# A nanobody against a PqqD family protein from Eubacterium

The surface covered by the nanobody on this Eubacterium PqqD family protein had three parts: exposed strands rich in valine and methionine, an adjoining loop, and a helical face that mixed hydrophobic and charged side chains.

Target sequence: MKIKQGFILRNVAGNNVVVPVGEATIDFNGMMSLNETGAFLFEKMIEGTTKEQLIEQLMSQYEIDADTAKNDVEEFIEKVKKENLFE

Starting nanobody: EVQLVESGGGLVQPGRSLTLSCAASGFTISNNNMGWYRQAPGKQRELVAAILVDLPFYADSVKGRFTISRDNAKNSIYLQMNSLRPEDTALYYCAKSDIDTGGMMSRPPPDYWGQGTQVTVSS

Backbone model:
């Protein structure tokens, strides 16, 4: 799982936003906002990762159980798919 | 009371330029995602350009021809439209969205719209 080239994460007024740069601006319907958990996961997806690695990384970063981490990761992956942001 | 008032529309020939203005009141534009949308007859409203702080982005159809900007002192945003084409004919709306939604990933919809200003590109 890897995010399309041309999308970056910026902190704007204390908020994490996904922004297109260069030629990547396709059907982008305004800013996408990420909370702290979403920004953490998105940064890993920019580099390229797997679902299993994301779950482990979320558990390592936060004190949460495996079921909670899995549910959060799966929810986030579905949102990224819905926005057509995967390579 | 939040208000957005667009101006600067009109009838122009293809290849010419227009500048749209949107004056905001009831909130400070600096902490908001501001955008220009347009709706052509028989079509859905589409995003043209948006700006958050100093970071602009554009629809592919206007990239290189349109420039969004902001003036915080006047609490206003602008859309410079160059090399206008008949396909740019539409009612142009200014809109604002909040940037904080609290979710892992979300795209907040505009919560306030202006009345729109008509741009007609015709010979």
């Amino acid at each position: 799982m890897k995010i399309k080239q041309g999308f970056i994460l910026r902190n704007v007024a204390g908020n994490n936003v996904v922004v297109p740069v260069g030629e990547a601006t396709i059907d982008f319907n305004g800013m996408m906002s990420l909370n702290e958990t979403g920004a953490f996961l998105f940064e890993k997806m920019i580099e390229g990762t797997t679902k299993e690695q994301l779950i482990e990384q979320l558990m390592s970063q936060y004190e949460i159980d495996a079921d909670t981490a899995k549910n959060d990761v799966e929810e986030f992956i579905e949102k990224v798919k819905k926005e057509n942001l995967f390579e | 009371e939040v208000q957005l008032v667009e101006s600067g529309g009109g009838l122009v020939q293809p290849g010419r330029s227009l500048t749209l203005s949107c004056a905001a009141s009831g909130f400070t534009i600096s902490n908001n995602n501001m955008g220009w949308y347009r709706q052509a007859p028989g079509k859905q409203r589409e995003l043209v350009a948006a700006i958050l702080v100093d970071l602009p982005f554009y629809a592919d159809s206007v990239k290189g021809r349109f420039t969004i900007s902001r003036d915080n002192a006047k609490n206003s945003i602008y859309l410079q439209m160059n090399s206008l084409r008949p396909e740019d004919t539409a009612l142009y709306y200014c809109a604002k969205s909040d940037i904080d939604t609290g979710g892992m990933m979300s795209r907040p919809p505009p919560d306030y719209w202006g009345q729109g200003t008509q741009v007609t590109v015709s010979s």

Residues are numbered sequentially along each chain, not by an antibody convention. However plausible, the structures and binding effects described here were predicted, not measured. Each mutant was made from, and compared with, the best design so far, called the template.

## F57->H

With F57->H in CDR2, the nanobody was predicted to bind better. Histidine kept phenylalanine's contacts with target P20 and G30, reached T25, and hydrogen-bonded to the backbone of I26. A ring with polar nitrogens probably suited this partly polar site. Binder N33 also gained a hydrogen bond to the target N29 backbone. The mutant became the template.

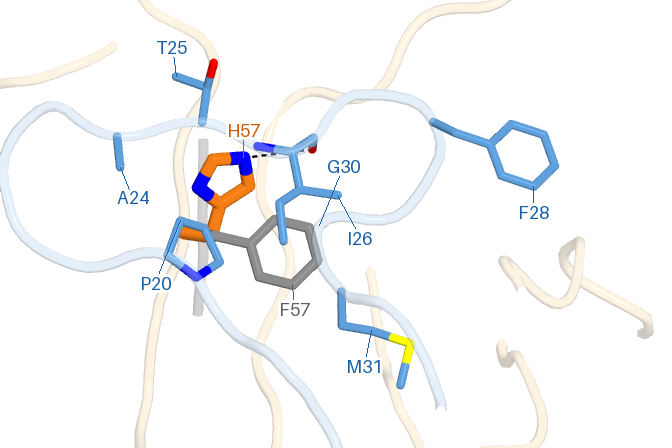
F57->H near target P20, T25, I26 and G30, with the old side chain gray, the new one orange and target residues blue. The close-ups each come from a single predicted structure, whose polar contacts are dashed; the text goes by what most predictions agree on, which may be fewer bonds.

## P108->F

The CDR3 mutation P108->F was expected to give a much weaker binder. Proline had rested against target S33, its backbone hydrogen-bonded to target N29. The mutant could not be placed reliably, leaving the cause unclear.

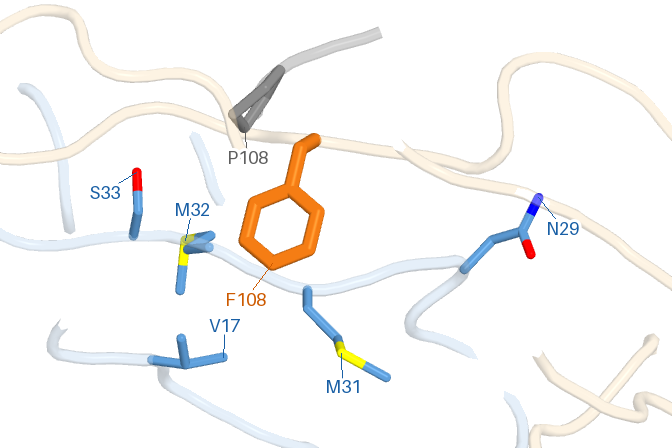
P108->F beside target V17, N29, M31 and S33.

## M104->Q

M104->Q in CDR3 made binding far less likely, by the model. Methionine had lain across target N35 and the helical residues T37, G38, D72, E75 and F76. No dependable complex emerged with glutamine, whose amide may have been too costly to strip of water here.

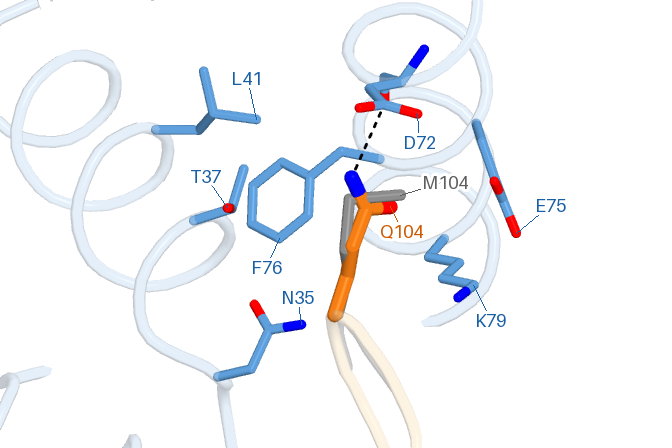
M104->Q among target T37, D72, E75 and F76.

## P108->Q

The P108->Q mutant was predicted to bind much worse. No trustworthy structure showed what replaced proline's contacts with target N29 and S33. Proline restricts its backbone, so a change in loop shape was one possible cause.

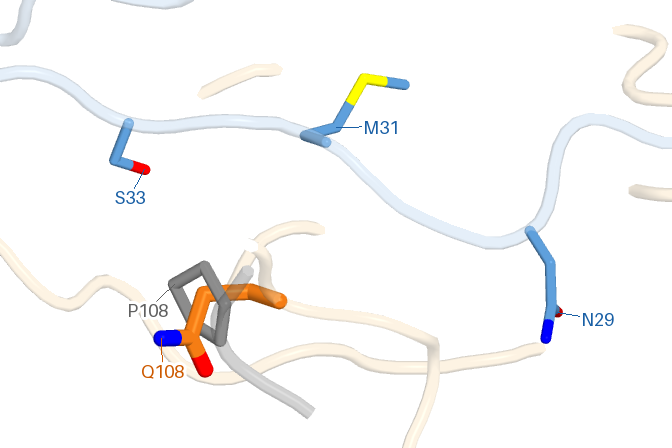
P108->Q near target N29, M31 and S33.

## R107->W

R107->W in CDR3 was expected to weaken binding greatly. Arginine had touched target F28 and M32, hydrogen-bonded to the D27 backbone and formed a salt bridge with E83. Tryptophan cannot supply that charge, which may explain why no clear binding mode was found.

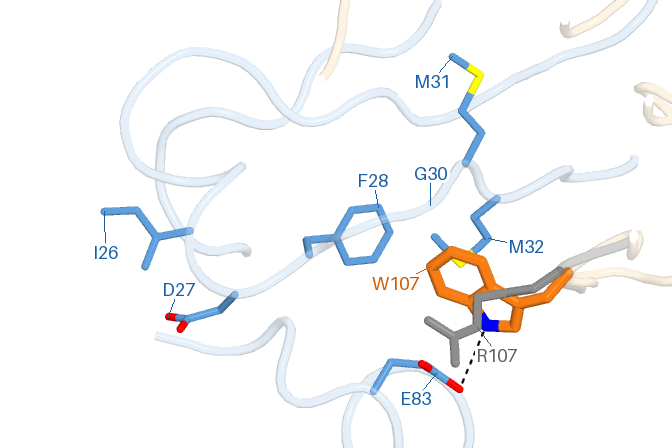
R107->W amid target D27, F28, M32 and E83.

## T101->S

T101->S in CDR3 made the nanobody more likely to bind, by the model. Threonine had touched only target S33, whereas serine also reached L34 and N35 and hydrogen-bonded to the N35 backbone. Losing a methyl group probably let it settle closer to the strand. The mutation was carried forward.

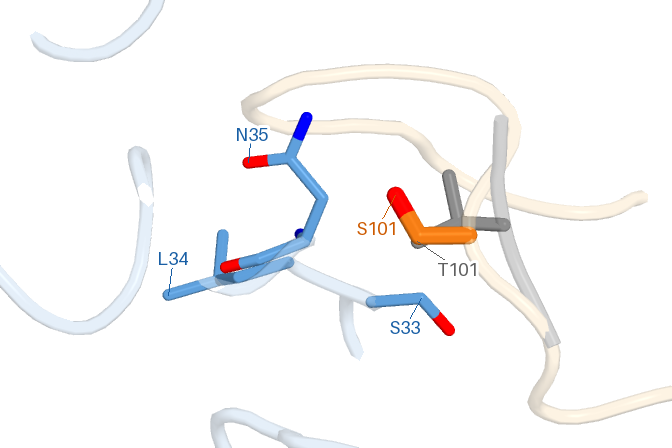
T101->S alongside target S33, L34 and N35.

## P108->F

On the template containing S101, P108->F was predicted to bind far worse. Proline had still engaged target N29 and S33, and phenylalanine again left the binding geometry uncertain.

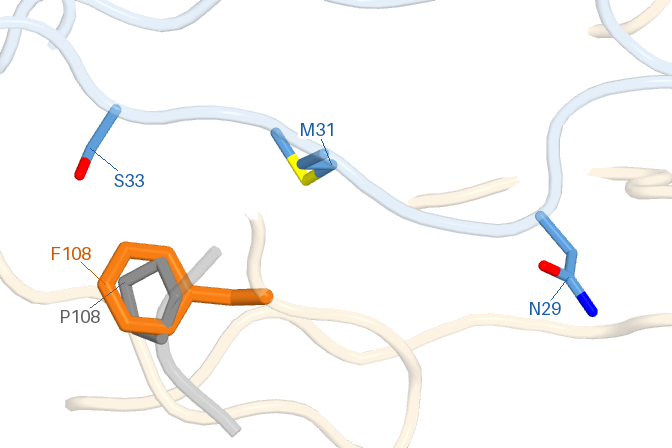
P108->F next to target N29, M31 and S33.

## M105->V

The CDR3 mutant M105->V was expected to be a much weaker binder. Methionine had occupied a hydrophobic pocket of target M32, L34, F42, F76, K79, V80 and L85. Short, branched valine probably could not fill it, although no reliable complex confirmed this.

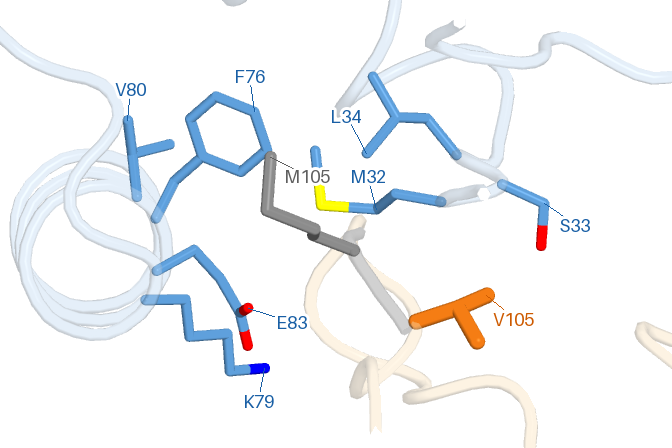
M105->V among target M32, L34, F76 and V80.

## H57->L

With H57->L, the nanobody was predicted to bind worse. Leucine kept target P20 but exchanged histidine's contacts with T25 and G30 for M31, and binder N33 lost its hydrogen bond to target N29. A flat, polar ring apparently fitted better than a branched hydrocarbon.

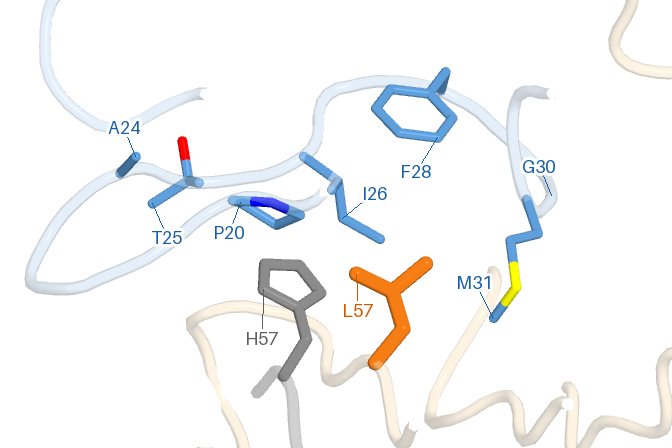
H57->L near target P20, T25, G30 and M31.

## P108->N

The P108->N mutant was less likely to bind, by the model. Asparagine traded proline's contacts with target N29 and S33 for packing and backbone pairing with M31. Meanwhile binder N33, L47 and H57 lost contacts with target N29 or G30, which may have outweighed the gain.

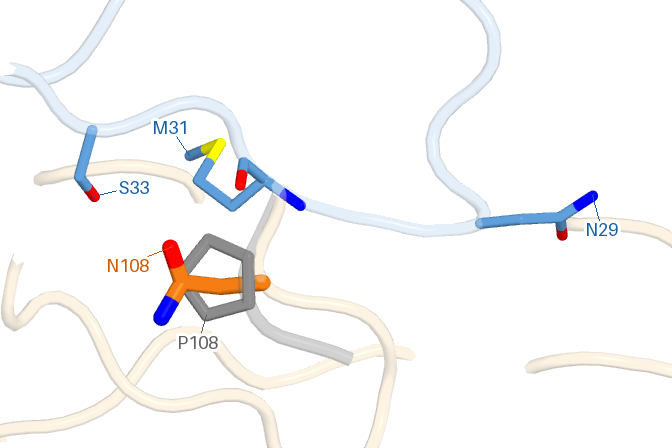
P108->N beside target N29, M31 and S33.

## N33->L

N33->L in CDR1 was expected to give a stronger binder. Leucine surrendered the hydrogen bond to target N29 but stayed against target M31, which binder L52 and L55 now also touched. This hydrophobic cluster plausibly repaid the loss, along with a new hydrogen bond from the binder L47 backbone to target N29. The mutant became the template.

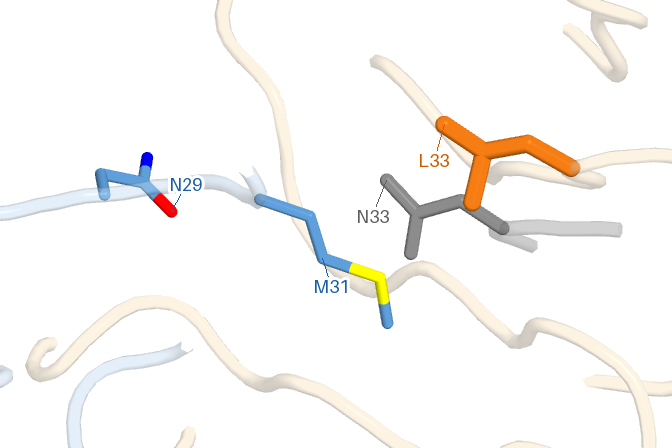
N33->L facing target N29 and M31.

## N31->D/P108->F

The double mutant N31->D/P108->F was predicted to bind much worse. Binder N31, in CDR1, had made no lasting target contact, while P108 had touched target S33. With no credible complex, contacts could not separate the two effects.

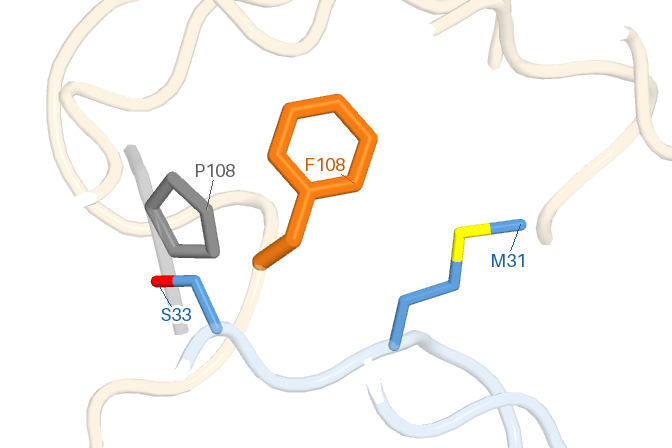
P108->F near target M31 and S33.

## P108->F

Alone on the template containing L33, P108->F made binding far less likely, by the model. Replacing the proline beside target S33 again gave no settled structure, so the preceding loss had not required N31->D.

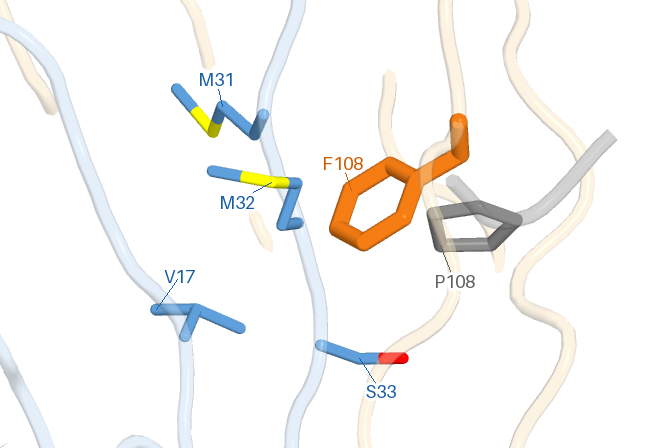
P108->F alongside target V17, M31, M32 and S33.

## I99->E

The CDR3 mutant I99->E was expected to be a far weaker binder. Isoleucine had covered target N15, V17 and S33, with a hydrogen bond from its backbone to S33. The mutant's placement was uncertain, but a carboxylate probably suited this uncharged patch poorly.

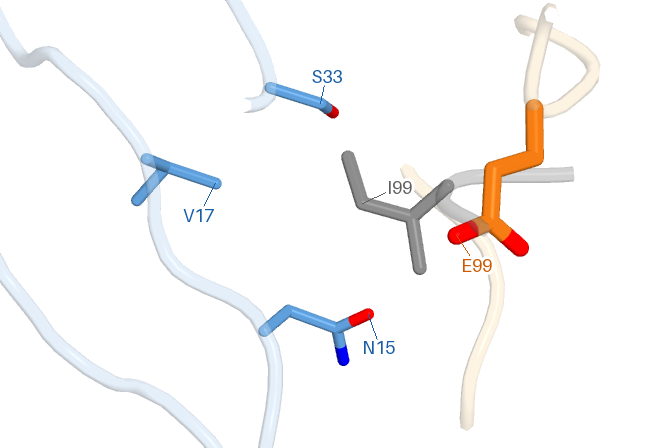
I99->E beside target N15, V17 and S33.

## P108->F/P109->D

With P108->F/P109->D in CDR3, the nanobody was predicted to bind better. Where proline had touched only target S33, F108 spread over V17, M31, M32 and S33 and paired its backbone with that of M31. In exchange, binder L52 and L55 left target M31, and binder I99 stopped packing against target S33.

Binder position 109 had no persistent target contact before or after, yet P108->F alone had fared badly on this same template. Replacing the second proline may have let the loop seat the ring, though P109->D was never tested alone. Both mutations were kept.

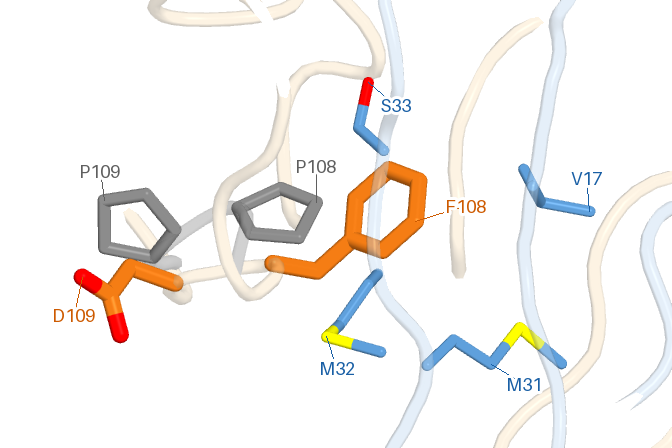
P108->F/P109->D with target V17, M31, M32 and S33.

## H57->L

On the new template, H57->L made binding much less likely, by the model. Histidine had by now formed hydrogen bonds to target N29 and the G30 backbone. Leucine still touched target P20, G30 and M31 but made neither bond, and framework residues L47 and D60 lost theirs to target N29 and T25. This richer polar network may explain the heavier penalty than before.

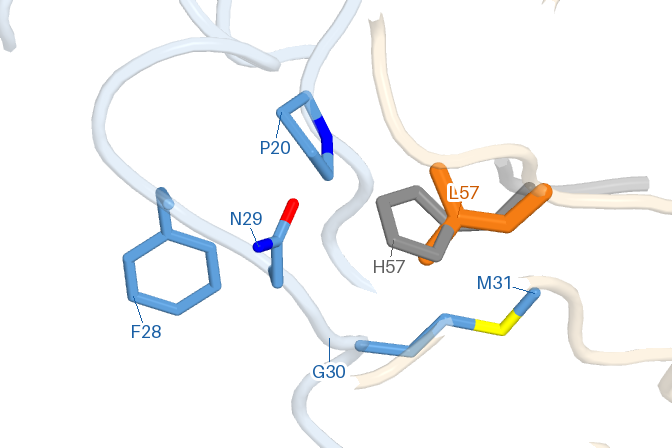
H57->L amid target P20, N29, G30 and M31.

## N31->D

The N31->D mutant was predicted to bind about as well as the template. Neither side chain engaged the target consistently, and the mutation was not retained.

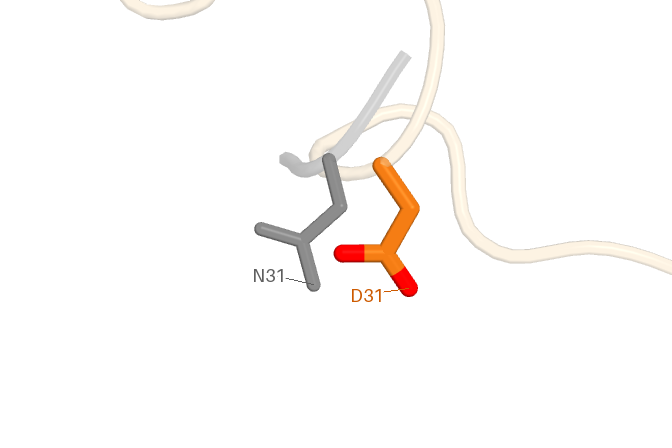
N31->D, with no target residue close enough to draw.

## I99->Y/M104->V

I99->Y/M104->V was expected to produce a much weaker binder. Tyrosine lost isoleucine's contact with target N15 and found no regular partner. Valine kept target F76 but left T37, G38, D72 and E75 for M32, L34 and K79, part of the pocket used by binder M105. M105 lost target F42, and binder D60 lost target T25. CDR3 seemed to have shifted, but neither mutation could be blamed separately.

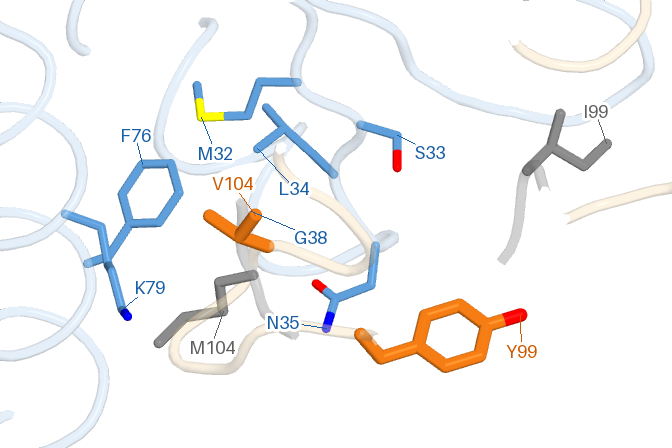
I99->Y/M104->V with target M32, L34, F76 and K79.

## The resulting design and what the target favored

The best design carried N33->L/F57->H/T101->S/P108->F/P109->D. It was predicted to bind far better than the starting nanobody, with a confidently modelled interface.

Final sequence: EVQLVESGGGLVQPGRSLTLSCAASGFTISNNLMGWYRQAPGKQRELVAAILVDLPHYADSVKGRFTISRDNAKNSIYLQMNSLRPEDTALYYCAKSDIDSGGMMSRFDPDYWGQGTQVTVSS

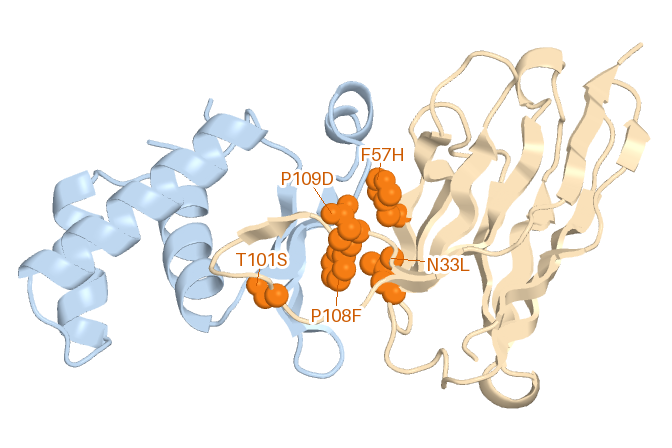
The final complex, with the target pale blue, the binder pale orange and side chains that differ from the start as orange spheres.

The predictions favored a CDR3 that paired its backbone with target M31, S33 and N35 while presenting long, flexible, nonpolar side chains at binder positions 104 and 105 to the helices. They also favored arginine at binder 107, opposite target E83, an aliphatic residue at 99 and a small hydroxyl-bearing one at 101. Outside CDR3, they preferred leucine at binder 33, against target M31, and a hydrogen-bonding ring at 57, beside target N29 and G30.

The changes to avoid in the binder, by the same predictions, were a polar amide at 104, a short side chain at 105, tryptophan at 107, an acid at 99 and leucine at 57. Every replacement tried for P108 alone was disfavored, and phenylalanine there was favored only together with P109->D.